An arginine, long and positively charged, sits between an asparagine and a glycine in a short loop of our target, a HIRAN domain-containing protein from Sphingobacteriaceae. Such a side chain can pair with an acid at its tip or lie against nonpolar groups along its stem.

The target sequence: MGGGGGKKYSRVHKPYTSPLREEPQVKTGSLFNEDDDCAKINFIDILQNVNSQEISSIHIGEILRVILSNSNRGTTVTVVNNEGNICGYLISPEAIKLIECLQKKVQYCAKVLRILDRTITVQIFKRN

The starting design, an 86-residue minibinder: DKYKKAKNGIIFIRPYTMKKGKKYYIINVQNDDLSDEYNMYAISPDKDVTVSDDGKYRVYTVKEKYATWTIYVDKDGNFKVKMKKN

Predicted structure:
């Protein structure tokens, strides 16, 4: 996503702890293979816009599901519990990598690592 | 990690380019004074986002299936949002 259009954006304190955008390294005769990246996706993120009605039902160690949803806000990477209720969203640079993999039907889990002052930290990894 | 606190809420809008050149905007707009329906949190393909500048604001127009959003951001990061249902 980076490197395209205008660069004048508001900055929050520090954007989520995701790495800054890097340009792919171009090698003579080499192409990037995004299919290899789906199995390697493993990162820690913070759920955004957590549903306050669901926060009390979420506990450490719980395995949530990651889905791709479409809404009036566009494409969202949505984290849901086993009943399909929305727990929160992933809106970070790492989550962009999930979009294409979720479209290819690769399944991902979000394991709850920490809950602190309404901040829910999850580990995202491929479901086997 | 935290988004920048603007005078009227939280705003973060950034483009990202994937390895194959596909481009997305990460959009997180949370207003302090408006109902939740005026908050926007999405990963939008570049083709659905138009960026312009009217002299005072950087202006993001985001065309979604059920609504068109216009987000105005000044040089200090203060913002205002207009949403029109389709």
């Amino acid at each position: 996503m980076g490197g395209g259009g205008g660069k004048k954006y508001s900055r929050v304190h520090k954007p989520y702890t995701s790495p800054l955008r890097e340009e792919p390294q171009v090698k003579t005769g080499s192409l990037f293979n995004e299919d290899d990246d789906c199995a390697k996706i493993n990162f820690i993120d913070i759920l955004q816009n957590v549903n306050s009605q669901e926060i009390s039902s979420i506990h450490i160690g719980e395995i949530l599901r990651v889905i791709l949803s479409n809404s009036n806000r566009g494409t969202t990477v949505t984290v849901v519990n086993n009943e399909g209720n929305i727990c929160g969203y992933l809106i970070s640079p790492e989550a962009i990598k999930l979009i294409e993999c979720l479209q290819k039907k690769v399944q991902y889990c979000a394991k709850v690592l920490r809950i602190l002052d309404r901040t829910i930290t999850v580990q995202i990894f491929k479901r086997n | 990690d935290k988004y920048k606190k603007a005078k009227n809420g939280i705003i973060f809008i950034r483009p990202y380019t994937m390895k194959k050149g596909k481009k997305y905007y990460i959009i997180n707009v949370q207003n302090d004074d408006l109902s939740d329906e005026y908050n926007m949190y999405a990963i939008s393909p570049d083709k659905d986002v138009t960026v312009s500048d009217d002299g005072k604001y950087r202006v993001y127009t985001v065309k979604e299936k059920y609504a068109t959003w216009t987000i105005y951001v000044d040089k200090d990061g203060n913002f205002k949002v207009k949403m029109k249902k389709n």

All structures and binding outcomes here are computed, not measured. Each trial makes substitutions in the best binder so far, called the reference, and is compared with it.

## Trial 1: Y16R and Y25F

Following Y16R and Y25F, the binder is predicted to bind more weakly. Strand 2 trades an aromatic ring for a positive charge, and strand 3 loses a hydroxyl. Neither design has a reliable placement on the target, so contacts cannot explain the difference.

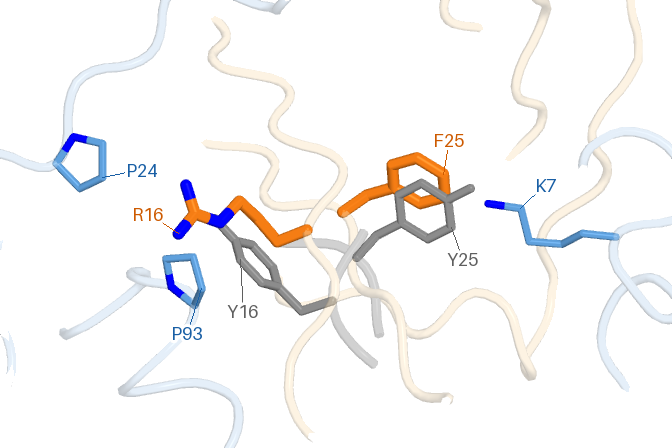
Y16R and Y25F, with old side chains in gray, new ones in orange, and target K7, P24 and P93 in blue. These views use one predicted model apiece and draw its polar contacts as dashes; the text goes by what most predictions agree on, which may be fewer bonds.

## Trial 2: N39H

If N39H goes ahead, the reference is expected to remain the better binder. A loop amide becomes a bulkier imidazole, but both complexes are too uncertain to show what either touches.

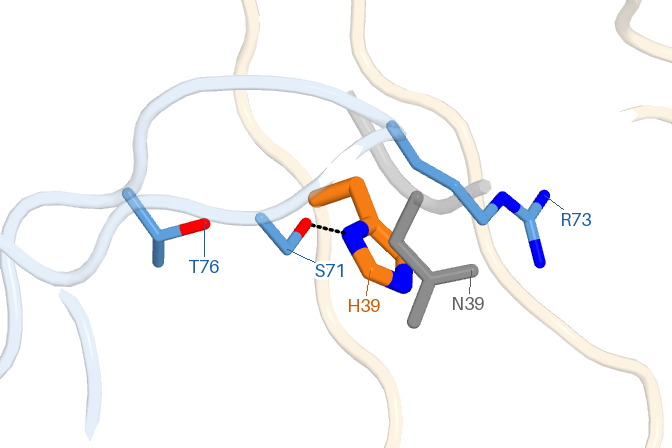
N39H with target S71, R73 and T76.

## Trial 3: N28E

The N28E variant is one to drop, with worse predicted binding. Strand 3 gains a longer, negatively charged side chain. With the binding arrangement unresolved, we cannot say why that is unfavorable.

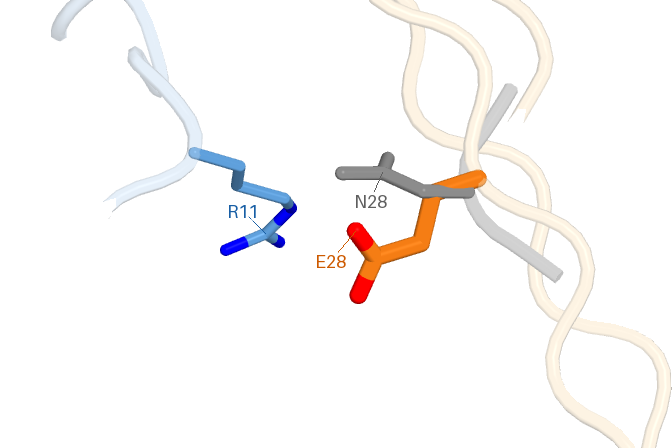
N28E with target R11.

## Trial 4: E37L

The short version for E37L: worse predicted binding. A loop acid becomes hydrophobic, yet neither design docks convincingly enough to reveal a partner for it.

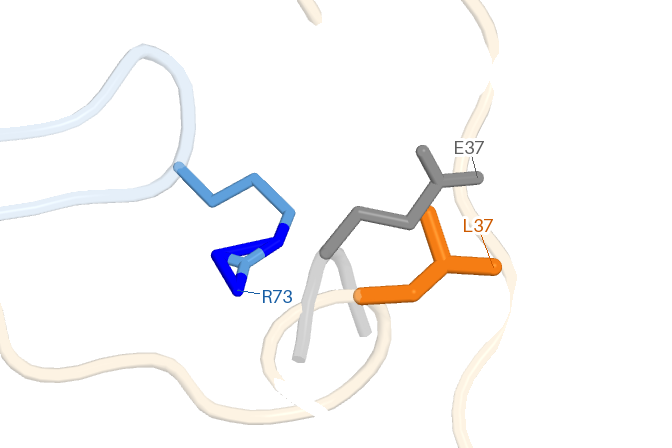
E37L with target R73.

## Trial 5: N8S and R14K

With N8S and R14K, the binder is expected to bind more strongly, and both carry forward into a new reference. A loop residue shrinks, while strand 2 keeps its positive charge on a smaller group. The complex now has a credible arrangement, but neither S8 nor K14 keeps contact with the target. The benefit may be indirect, and we cannot assign it to either substitution.

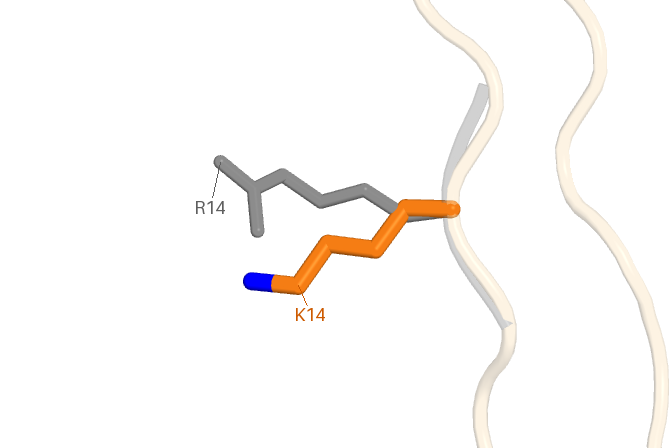
R14K, with no target residue near enough to draw.

## Trial 6: Y24V and E64D

For Y24V and E64D, the computed consequence is a large loss of binding. In the reference, Y24 on strand 3 rests against I96 and I99 of a target helix. The binder's loop residue E64 lies against target G74 and hydrogen-bonds to T75, including its backbone. The variant has no dependable placement. Both shorter side chains may fail to reach their partners, but this pair does not separate their effects.

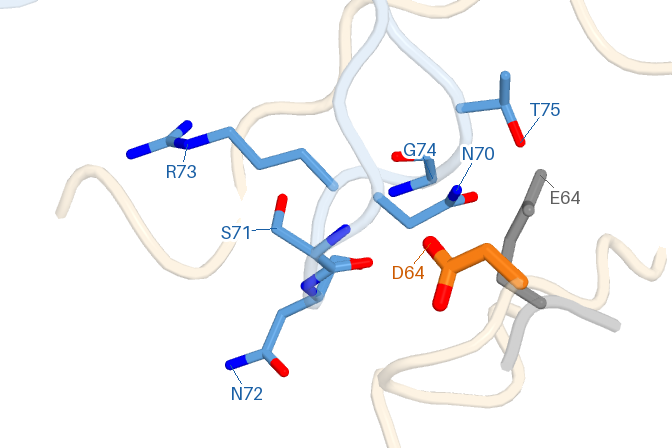
E64D laid onto the reference pose, with target residues N70 through T75.

## Trial 7: Y41H

Following Y41H, the binder is predicted to bind far more strongly, and it becomes the reference. On strand 4, the tyrosine hydrogen-bonds to target N49 and leans on N49 and Y89. As the binder shifts, histidine gives up that bond but keeps both neighbors and adds target Q48 and I91. The smaller ring plausibly fits better where polar amides meet hydrophobic side chains.

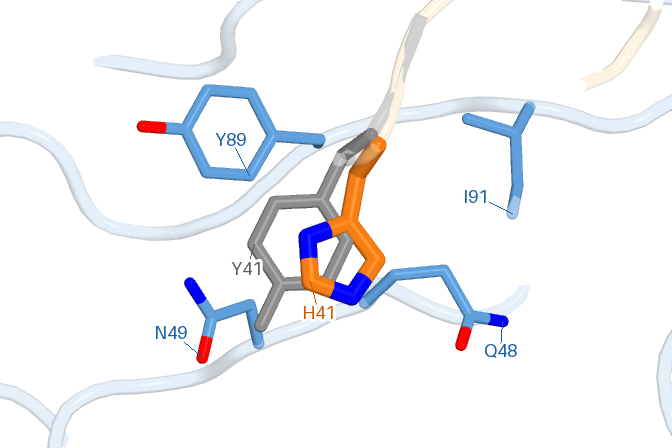
Y41H with target Q48, N49, Y89 and I91.

## Trial 8: I10F

If I10F goes ahead, the reference is expected to stay the stronger binder. I10 on strand 2 has no consistent partner, whereas phenylalanine reaches target H13. The binder moves, and its W69 meets target R73. These gains do not explain the loss: additional contacts need not mean a better interface.

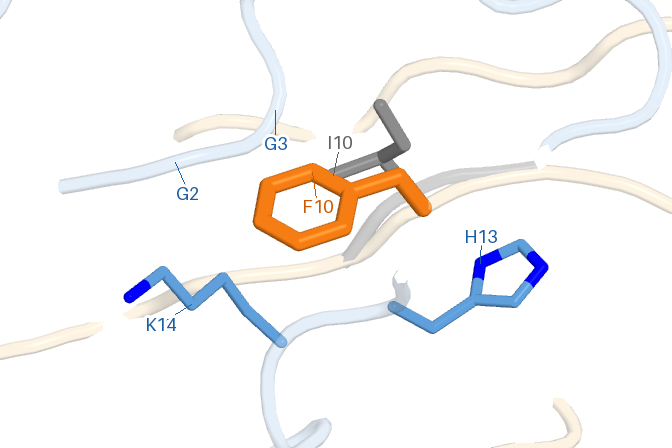
I10F with target G2, G3, H13 and K14.

## Trial 9: Y60R

The Y60R variant is dropped, with far worse predicted binding. Y60 on strand 6 only grazes target G3 and G4, yet with arginine the binder cannot be placed reliably. Such faint contacts hardly account for this. The ring may instead support the binder's own fold.

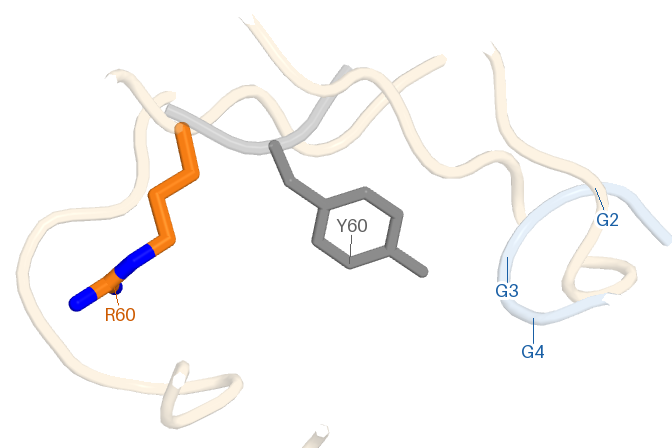
Y60R laid onto the reference pose, with target G2, G3 and G4.

## Trial 10: F12S

In short, F12S gives much weaker modelled binding. Neither side chain at this strand 2 position holds contact with the target. However, the binder shifts, its I43 loses target I91, and its W69 gains target R73. Replacing a large hydrophobic ring with a small polar group may disturb the sheet that presents the binding residues.

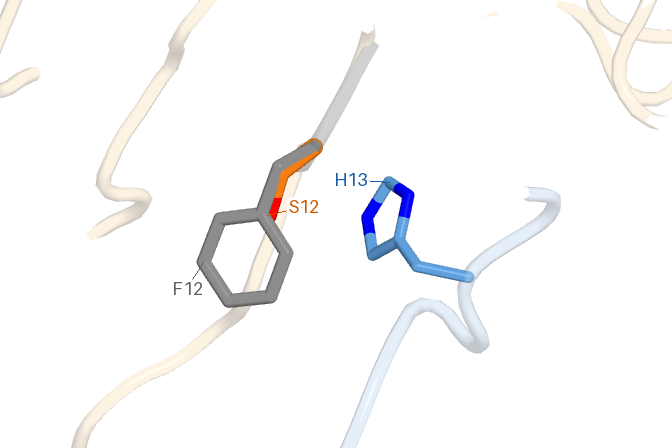
F12S with target H13.

## Trial 11: A42V and Y66N

With A42V and Y66N, the binder is expected to bind far less strongly. A42 on strand 4 brushes target R73, T75, T76 and I91, while the binder's loop residue Y66 lies along target N70, S71 and N72. The variant loses any well-defined pose. Branched valine may crowd a tight space, asparagine may lack the surface the ring provides, or both.

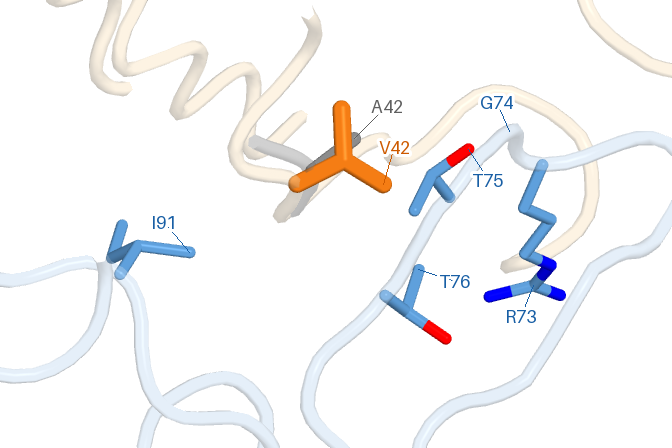
A42V laid onto the reference pose, with target R73, G74, T75, T76 and I91.

## Trial 12: E64A

For E64A, the computed consequence is a gain in binding, and this variant becomes the reference. The loop glutamate contacts target G74 and hydrogen-bonds to T75, whereas alanine settles against target N72. As the binder shifts, its Y66 loses target N70, but its K65 meets N70 and S71 and forms a backbone-to-backbone hydrogen bond with S71. A small, uncharged side chain seems to let the two backbones pair, outweighing the lost bond.

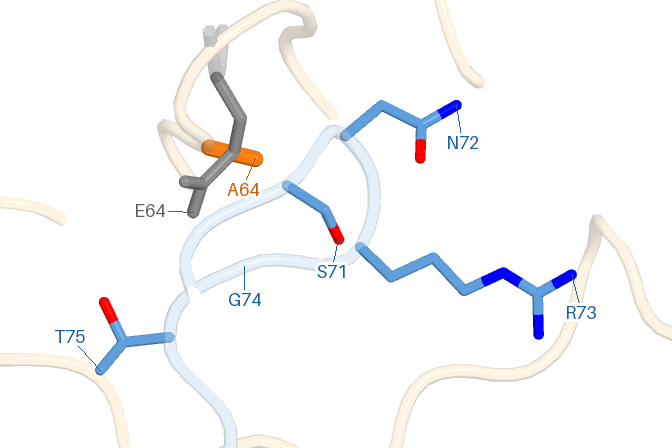
E64A with target residues S71 through T75.

## Trial 13: K22R

Following K22R, the binder is predicted to bind about as strongly as before, so the reference keeps K22. This strand 3 lysine both rests against target E100 and forms a salt bridge with it. Arginine keeps only the bridge, in a shifted pose, suggesting that the positive charge matters more than its exact shape.

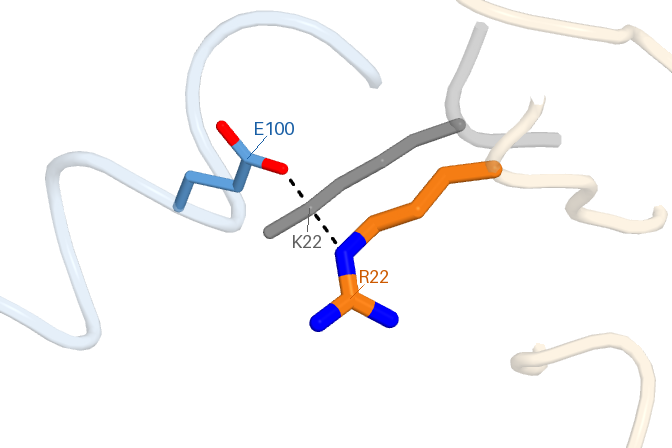
K22R with target E100.

## Trial 14: Y16A and Q30H

If Y16A and Q30H go ahead, the reference is expected to be the better binder by far. Y16 on strand 2 covers target P93 and I96, while alanine scarcely reaches I96. On strand 3, histidine makes fuller contact with target N49 than Q30 does.

The binder also moves. Its N28 and H41 gain hydrogen bonds to target N49 while its D36 loses one, and its A42 meets target G74. Binder K22 and Y24 lose their packing against target E100 and I99, respectively. A loosened hold on the helix probably outweighs the gains, though neither substitution is tested alone.

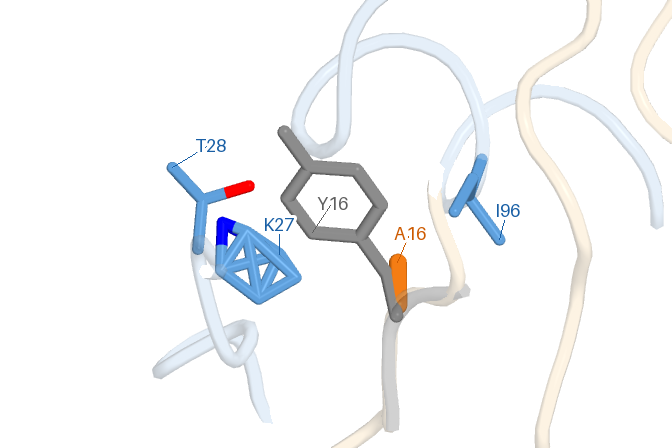
Y16A with target K27, T28 and I96.

## Trial 15: E37Q

The E37Q variant brings no clear gain or loss in predicted binding and is not kept. The pose shifts, but both loop side chains merely skim target R73. The negative charge apparently adds little here, despite the nearby arginine.

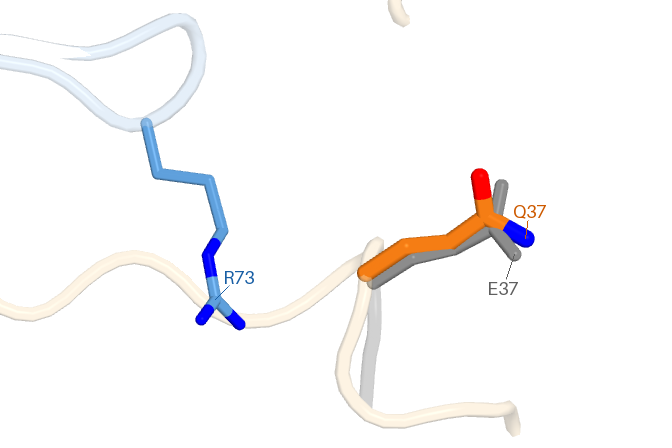
E37Q with target R73.

## Trial 16: Y24D

The short version for Y24D: far worse predicted binding. The strand 3 ring that covers target I96 and I99 becomes a short acid, and no trustworthy pose remains. Burying a charge against isoleucines is costly. Together with the earlier variant containing Y24V, this suggests that the patch favors a large, mostly nonpolar side chain.

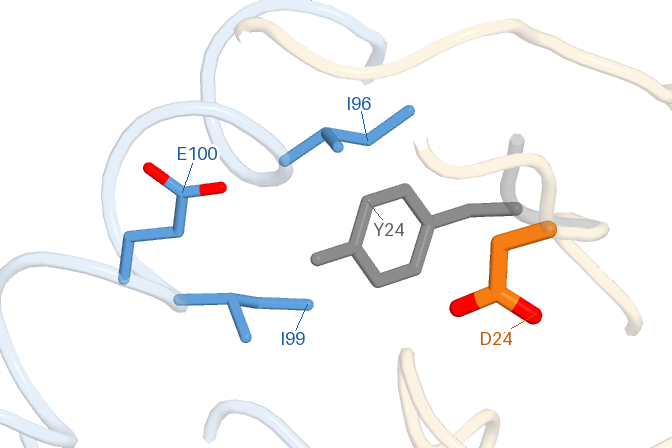
Y24D laid onto the reference pose, with target I96, I99 and E100.

## Trial 17: A42K

With A42K, the binder is expected to bind much less strongly. Alanine on strand 4 lightly touches target R73, T75, T76 and I91, and lysine leaves the complex unresolved. Repulsion from R73 may contribute, but limited room would also fit the earlier variant containing A42V.

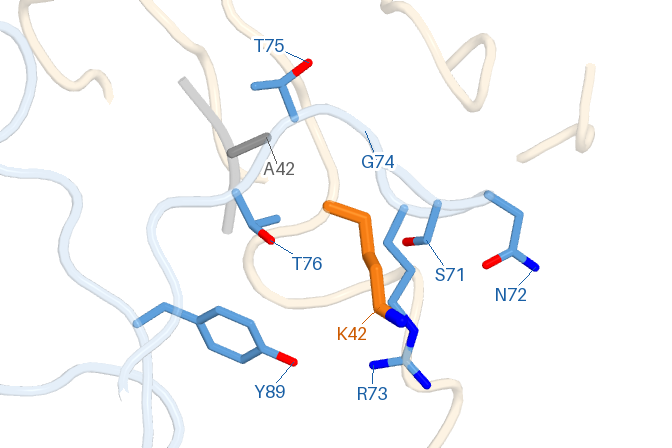
A42K laid onto the reference pose, with target S71 through T76 and Y89.

## What the target asks of a binder

The best design comes from trial 12 and carries N8S, R14K, Y41H and E64A. It is predicted to bind far better than the start, with a confidently modelled interface.

Its sequence: DKYKKAKSGIIFIKPYTMKKGKKYYIINVQNDDLSDEYNMHAISPDKDVTVSDDGKYRVYTVKAKYATWTIYVDKDGNFKVKMKKN

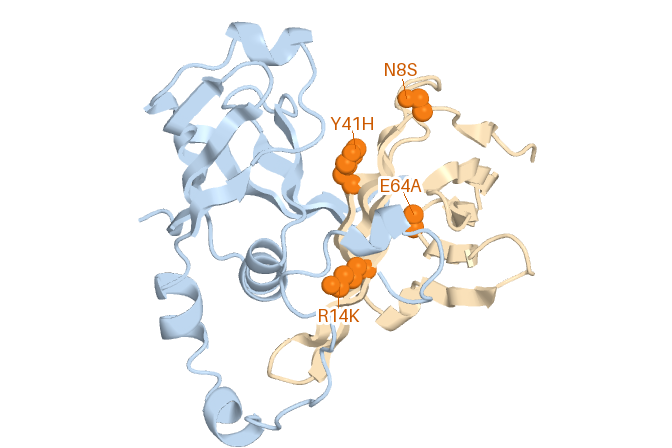
The whole final complex, with the target in pale blue, the binder in pale orange, and side chains that differ from the start as orange spheres.

The predictions favor broad hydrophobic cover over the target helix around I96. Binder Y16, M18, Y24, I26 and I43 all meet that residue, and I43 also pairs its backbone with target T75. At the edge of this patch, either lysine or arginine at binder position 22 complements target E100.

Beside target N49 and Y89, the predictions prefer histidine to tyrosine at binder position 41. Along the target's arginine loop, they favor alanine at binder positions 42 and 64, with backbone hydrogen bonding between binder K65 and target S71. Binder Y66 and A67 lie against target N72, and binder W69 hydrogen-bonds to its backbone. Target R73 itself receives a salt bridge from binder D36 and packing from M40 and W69, although no trial substitutes those three.

The changes to avoid, on these predictions, are small or charged replacements for the binder's tyrosines at 16 and 24, and added bulk or positive charge at 42. The models also favor keeping the aromatic rings of binder F12 and Y60, even though they make little or no contact with the target.